The binder covers a helical surface of its target, a transcriptional regulator, where exposed hydrophobic side chains lie between a lysine- and arginine-rich stretch and several acidic residues. All structures and effects described here come from computational models, and none has been checked by experiment.

Target sequence: MCVQSDIYTNKRNKKQKKRSKKKMKKETLKQLEIETKACKHYAERAREKAKEGNISAAIDLLDIAQTAKTCADRAHEELWKVTNGKLNDKEFKTFAEAETLNAAIQKAYQAIKAARK

Starting binder sequence: PPSPPPPQFILAIAYLIRHPAVSPAEVERAKQAVLRAARNPEDPDAYERALETIFEIEEEADRRQ

Here is the predicted structure of the unmutated complex.
Amino acid sequence: MCVQSDIYTNKRNKKQKKRSKKKMKKETLKQLEIETKACKHYAERAREKAKEGNISAAIDLLDIAQTAKTCADRAHEELWKVTNGKLNDKEFKTFAEAETLNAAIQKAYQAIKAARK
Amino acid sequence: PPSPPPPQFILAIAYLIRHPAVSPAEVERAKQAVLRAARNPEDPDAYERALETIFEIEEEADRRQ
């Protein structure tokens, strides 16, 4: 009874930890994907509005992009921790896409700066 | 109580509110999509659908403008 009960309990606890880690990894990856998509979208929209001369909208849109990047940076760091740096192909692609966010924001900022001249 | 939405969703809705070509009905649709996602954390695709709804409203409004 005691030995069998302890073995059964230990087996169930290992399974639950594995499911919890897998769930957290999936949720973090999805968050990173969403925040990356939002950041790129709003940075591009800000750049477009700046080129049209709508500086007020461009600044608002860039603010949204920056906020999404902050969230993406957190998700990126969390995913790195959860995976212990061992990324599958999908996770690696998502990391690579996230590395372009600074460039996207910088292009929008430069377009706003140029339009204010 | 449910967790608040990621903050970029709040800013995106505020942008729609200020957009001259976005109707009150479209703002309400965006708000409800975000609120539905916040209320259903077990659905991993709900925020992606909310984002897509917001993007569609923005694009249509820009075309009307």
């Amino acid at each position: 009874m005691c030995v069998q009960s302890d073995i059964y309990t230990n087996k169930r606890n290992k399974k639950q930890k594995k499911r919890s880690k897998k769930k957290m990894k999936k949720e973090t990856l999805k968050q990173l994907e969403i925040e990356t998509k939002a950041c790129k979208h709003y940075a591009e929209r800000a750049r477009e509005k700046a080129k049209e001369g709508n500086i007020s909208a461009a600044i608002d849109l860039l603010d949204i992009a920056q906020t999404a990047k902050t969230c993406a940076d957190r998700a990126h760091e969390e995913l790195w921790k959860v995976t212990n740096g061992k990324l599958n192909d999908k996770e690696f692609k998502t990391f690579a896409e996230a590395e372009t966010l600074n460039a996207a924001i910088q292009k929008a900022y430069q377009a706003i700066k140029a339009a204010r001249k | 109580p449910p967790s608040p939405p990621p903050p970029q969703f709040i800013l995106a809705i505020a942008y729609l509110i200020r957009h001259p070509a976005v109707s009150p009905a479209e703002v309400e649709r965006a708000k409800q999509a975000v609120l539905r996602a916040a209320r259903n954390p077990e659905d991993p695709d709900a925020y992606e659908r909310a984002l897509e709804t917001i993007f569609e409203i923005e694009e249509e409004a820009d075309r009307r403008q």

Binder helix 1 lies against target Y42 and the stretch from A57 to C71, while binder helix 3 follows the target from K30 to K49. Edits always refer to the binder. Each variant is built on and compared with the baseline, the best design up to that point.

The first variant is A12L/F55Q/E58A. All three original residues contact target Y42, with F55 also packing against K37 and H41, and E58 hydrogen-bonding to H41. The combination is predicted to weaken binding greatly. No reliable pose emerges, perhaps because so much changes around Y42 at once.

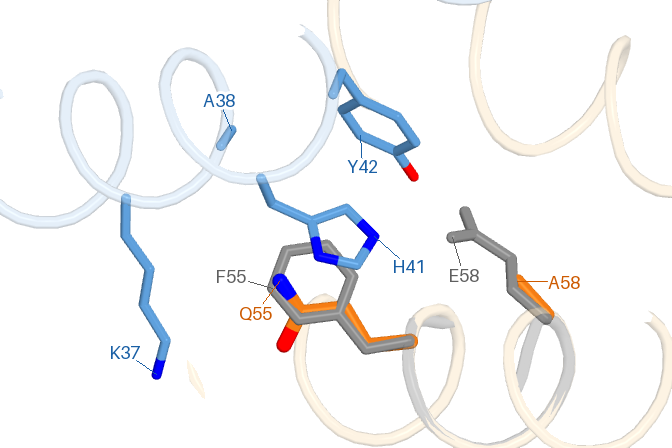
F55Q and E58A overlaid on the baseline pose near target K37, H41 and Y42, with old side chains gray, new ones orange and target residues blue. Only one of the repeated predictions is pictured each time, with dashes for its possible hydrogen bonds; the discussion ignores those that don't recur across predictions.

In A12M/I54L/Q65E, A12 rests on target Y42, I54 grazes it, and Q65 brushes target K49. This variant is expected to be a much weaker binder. Its placement is uncertain; methionine may crowd position 12, but the edits cannot be separated.

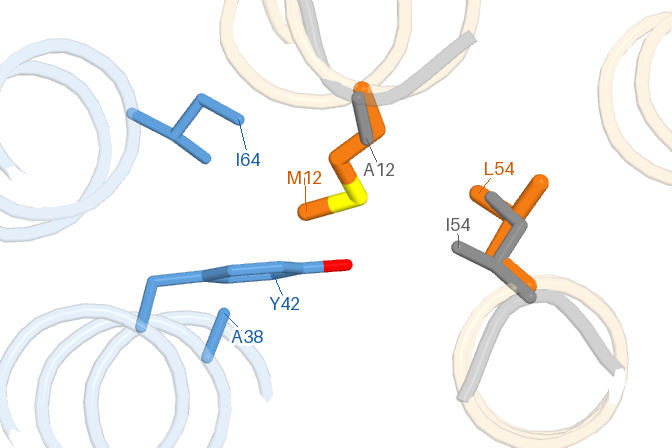
A12M and I54L with target A38, Y42 and I64.

F9Y/Y15M/D45V alters F9, which packs on target I34, Y15, which lies across target A57, D60, L61 and I64, and D45, which pairs with target K30. Predicted binding weakens sharply, and the model settles on no clear pose. Losing both a broad aromatic contact and a salt bridge could account for this.

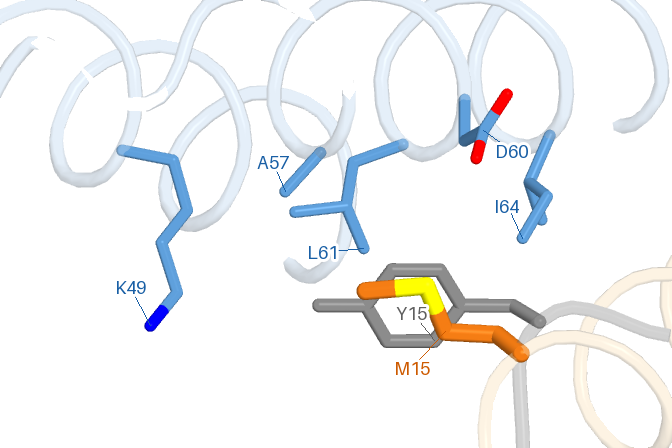
Y15M with target A57, D60, L61 and I64.

I54V shortens a side chain that only grazes target Y42. It is predicted to strengthen binding and becomes the baseline. Valine remains peripheral, while binder E58 gains a salt bridge to target R45 and some packing by binder Q8, A12 and E48 disappears. The benefit may be indirect.

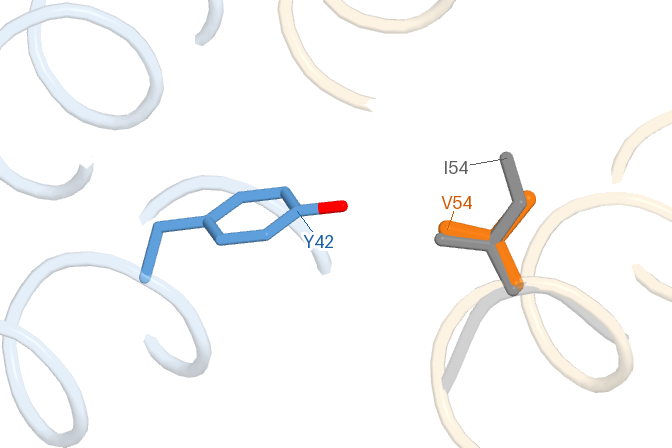
I54V beside target Y42.

Y47Q replaces a tyrosine in slight contact with target I34. The result is expected to be a far weaker binder. Glutamine brushes target Q31 and I34, and among other shifts, binder D45 loses its salt bridge to target K30. The ring may help position helix 3, since its direct contact explains little.

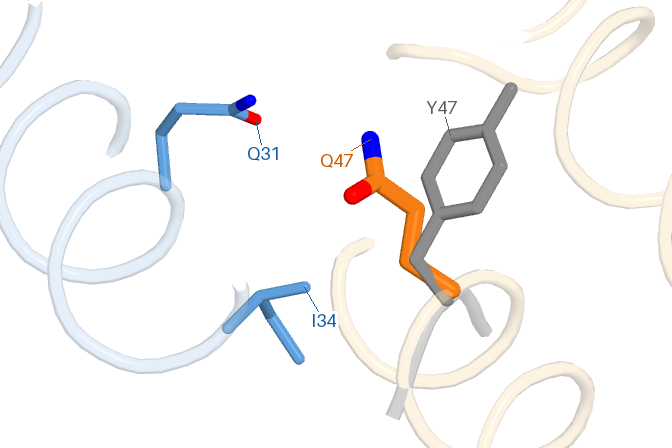
Y47Q with target Q31 and I34.

F55L removes an aromatic ring that packs against target H41 and Y42 in this baseline. The edit is predicted to weaken binding substantially. Leucine reaches the same residues but probably fits their rings less well, and the salt bridge from binder E48 to target K37 is lost.

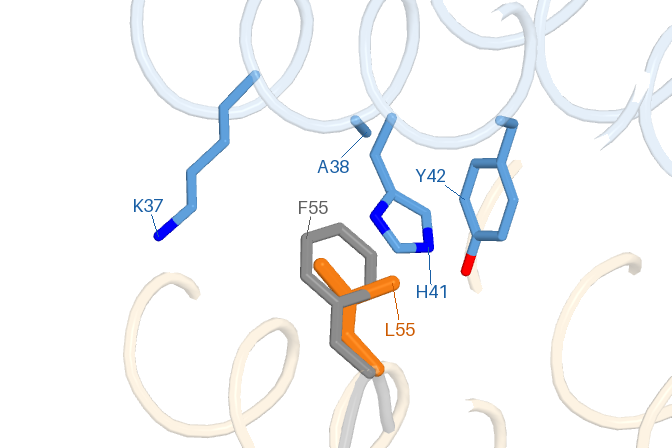
F55L with target K37, H41 and Y42.

P6S changes a loop proline just before helix 1 that scarcely reaches target E35. This variant is expected to be a stronger binder, and the edit joins I54V in the baseline. Serine hydrogen-bonds to E35, which proline's side chain cannot do. That bond may steady the helix start, as binder Q8 regains packing on target T67, and F9 and E48 on target I34.

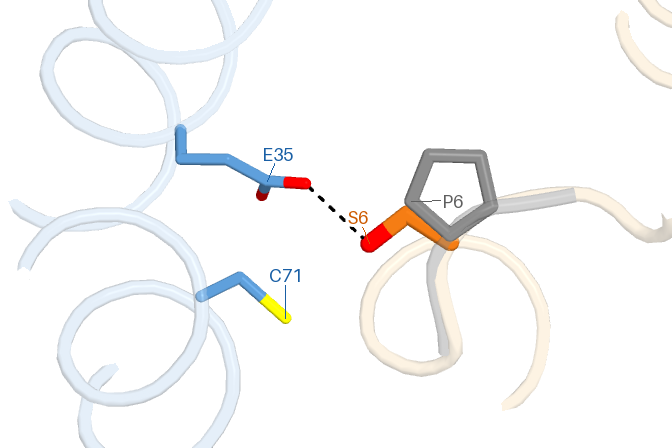
P6S with target E35 and C71.

Y15L/E52D/E59D edits Y15 on the target's A57–I64 patch, E52 in its salt bridge to target K37, and E59 against target H41. Together they are predicted to weaken binding markedly. D52 keeps its bridge and D59 forms one with target R45, but L15 no longer reaches target A57. Reduced coverage of the patch is a plausible cause, though not an isolated one.

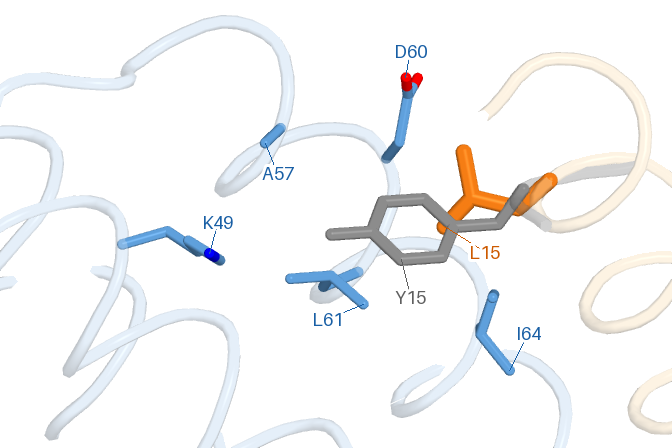
Y15L with target A57, D60, L61 and I64.

Y15F/E48Y/E58W removes the hydroxyl from Y15 on that patch and replaces E48, paired with target K30 and K37, and E58, bonded to target H41 and R45. A much weaker binder is expected. No dependable pose is found, possibly because bulky rings replace acids that complemented the basic surface.

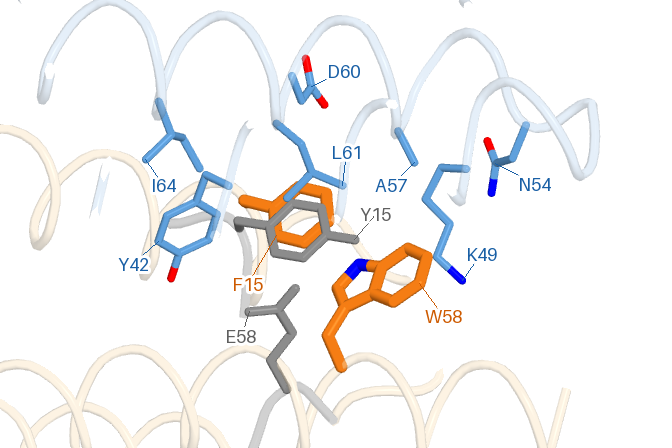
Y15F and E58W with target Y42, A57, D60, L61 and I64.

F55L is next applied to the serine-containing baseline, where F55 touches target K37 as well as H41 and Y42. Again, it is predicted to weaken binding greatly. Leucine misses K37, and binder E48 loses its contacts with target I34 and K37. The repeat suggests that phenylalanine also supports neighboring contacts.

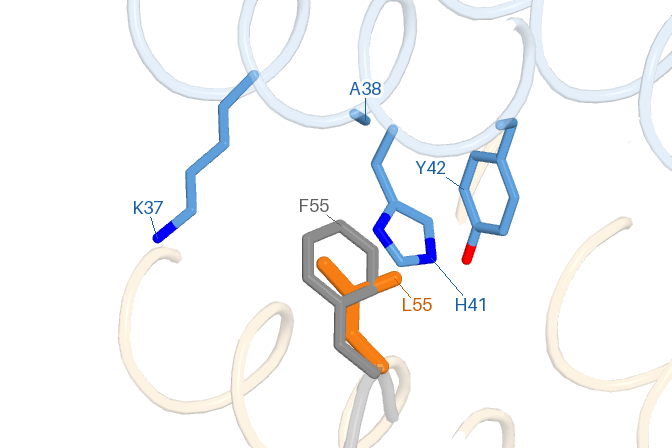
F55L among target K37, A38, H41 and Y42.

S6R/L11F/V54M changes S6, hydrogen-bonded to target E35, L11, packed on target I64 and T67, and V54, at the edge of target Y42. Predicted binding is much weaker. R6 forms a salt bridge with E35 and M54 stays peripheral, but F11 loses I64, while binder P7 and F9 lose target C71 and I34, respectively. The added bulk may unseat helix 1.

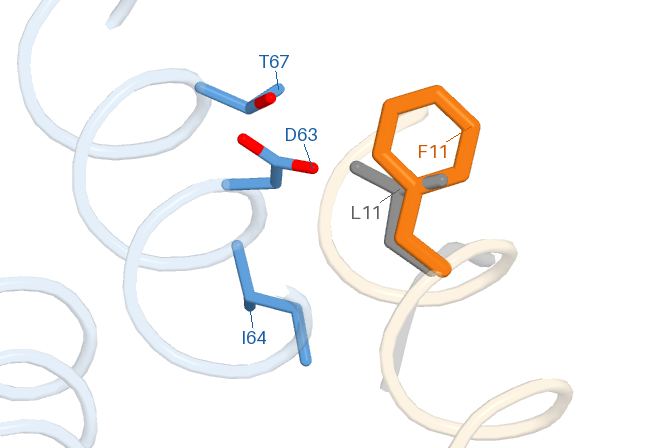
L11F with target D63, I64 and T67.

R18L replaces the arginine that forms a salt bridge with target D60. This single edit is predicted to weaken binding severely. The variant has no well-defined pose, suggesting that the charge pair helps anchor helix 1.

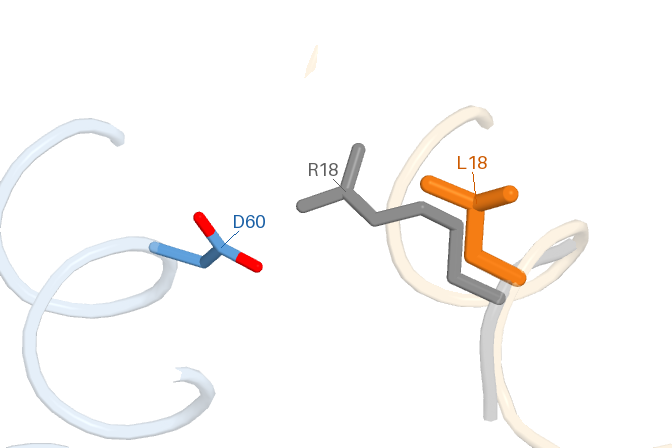
R18L beside target D60.

L11I/R18I/E52I puts isoleucine in place of L11, on target I64 and T67, and of R18 and E52, which pair with target D60 and K37. It is expected to be a far weaker binder. The pose is again unresolved, consistent with the loss of charge pairing on both helices.

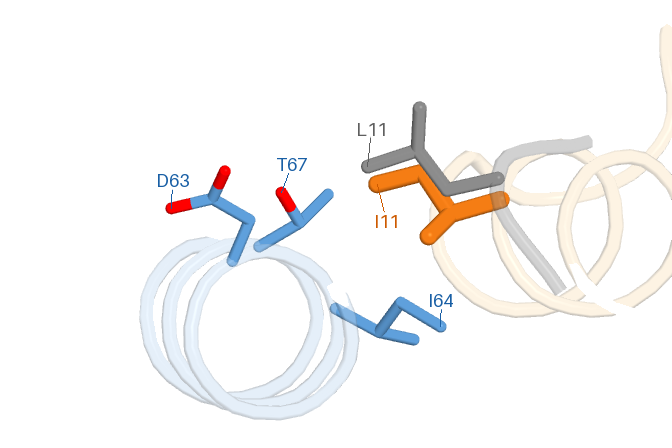
L11I overlaid on the baseline pose near target D63, I64 and T67.

R18A trims the partner of target D60 to a methyl group. Binding is predicted to weaken considerably. Alanine makes no lasting target contact, and since leucine also fares poorly, the missing long, charged side chain is the likely explanation.

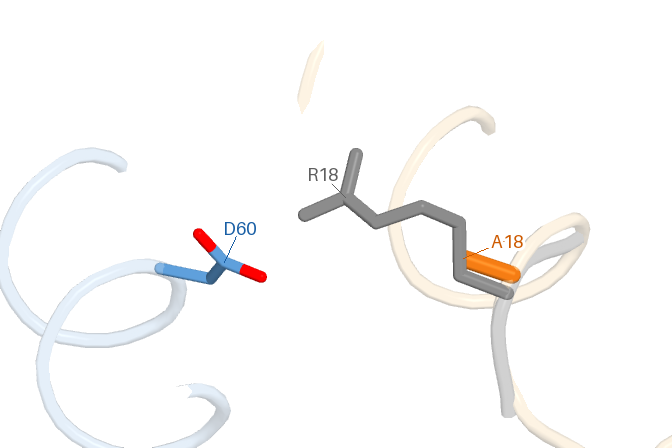
R18A beside target D60.

E59Y exchanges a glutamate lying against target H41 for an aromatic residue. Predicted binding is essentially unchanged, and the edit is not kept. Tyrosine finds no stable target contact, so the original packing seems to contribute little.

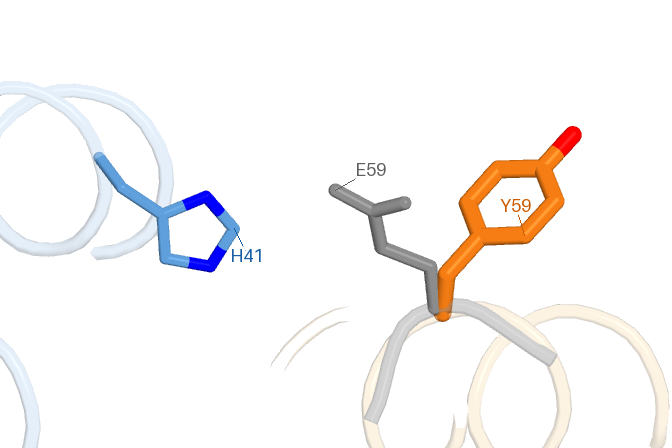
E59Y near target H41.

P7N replaces the proline that packs on target T67 and C71 at the start of helix 1. A weaker binder is expected. Asparagine only brushes T67, which suggests that this spot suits a compact nonpolar ring better than a polar amide.

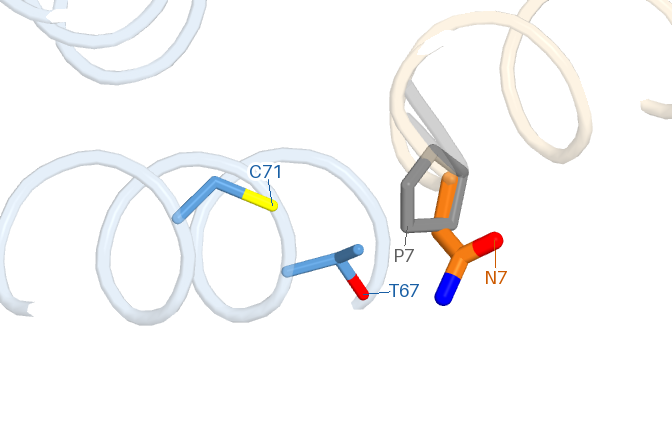
P7N with target T67 and C71.

S23T/V54I/E59D involves loop residue S23, which has no steady target contact, V54, which grazes target Y42, and E59, which rests on target H41. The set is predicted to strengthen binding and is carried forward, reversing I54V. D59 forms a salt bridge with target R45, while T23 and I54 add no new contact. Binder E58 trades R45 for a hydrogen bond to target Y42, and A12 packs on Y42 again. This rearrangement may explain the gain, but no edit can take sole credit.

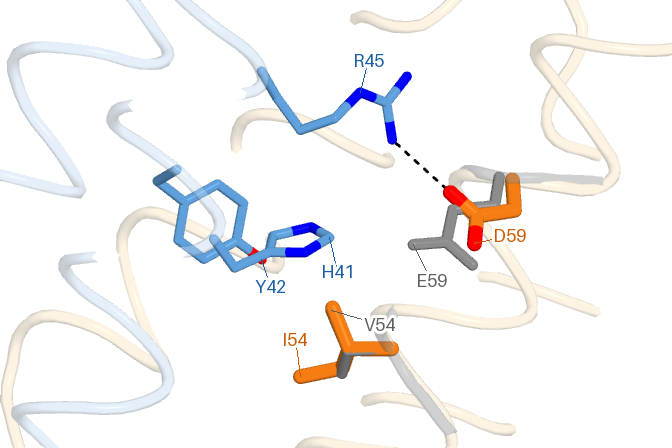
E59D and V54I with target H41, Y42 and R45.

A12F enlarges the small residue against target Y42. It is expected to give a much weaker binder. Phenylalanine reaches target L61 and I64 too, but binder L11 loses target D63, and binder E52 and F55 lose target K37. The ring probably wedges the helices out of their preferred position.

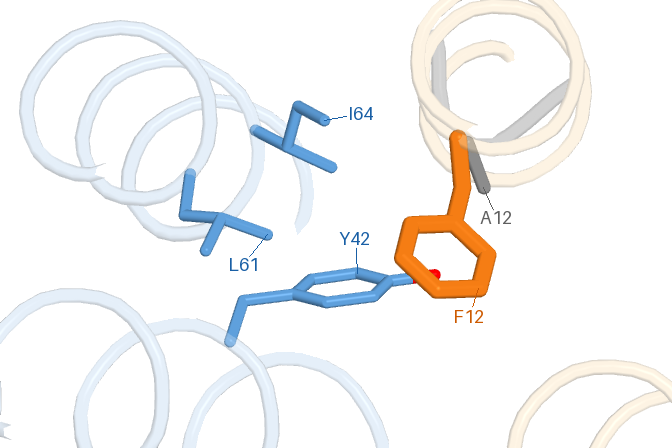
A12F with target Y42, L61 and I64.

S6P/Q8V/F55I replaces S6 and Q8, which both hydrogen-bond to target E35, and F55, which spans target K37, H41 and Y42; Q8 also packs on target T67 and A68. The edits are predicted to weaken binding. Both bonds to E35 disappear, V8 keeps only A68 and I55 only H41, so the loss may be shared.

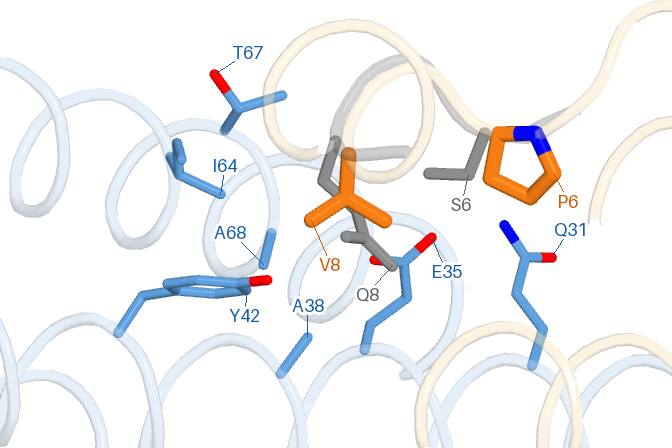
Q8V and S6P with target E35, T67 and A68.

The best design overall differs from the start by P6S/S23T/E59D. It has a confidently modelled interface and is expected to be a much stronger binder than the starting design.

Final binder sequence: PPSPPSPQFILAIAYLIRHPAVTPAEVERAKQAVLRAARNPEDPDAYERALETIFEIEDEADRRQ

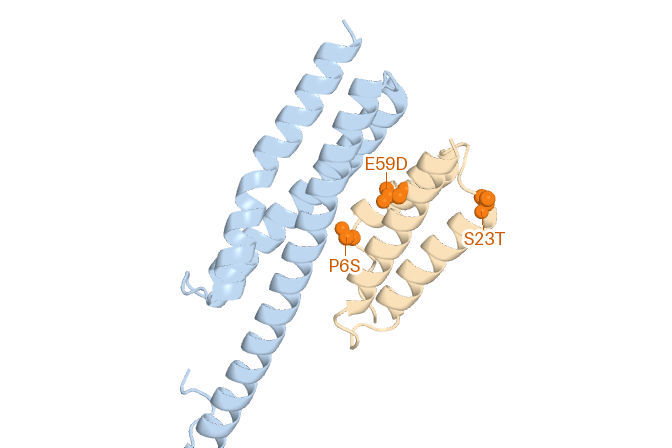
The final complex, with the target pale blue, the binder pale orange and side chains that differ from the start as orange spheres.

For this target, the predictions favor close-fitting nonpolar contacts bordered by complementary charges. Around binder helix 1, they favor serine at 6 for target E35, proline at 7 against target T67 and C71, a small residue at 12 beside target Y42, and arginine at 18 for target D60. Binder Q8, F9, L11 and Y15 complete this face, although they are edited only in combinations.

On binder helix 3, the predictions favor phenylalanine at 55 against target K37, H41 and Y42, and tyrosine at 47 despite its slight contact. The best design also places acids at 45, 48 and 52 toward target K30 and K37, at 58 toward H41 and Y42, and at 59 and 62 toward R45 and K49, though their individual contributions are not established. The changes to avoid, on these predictions, are adding bulk at binder position 12, removing the charge at 18, and giving up the rings at 7, 47 or 55.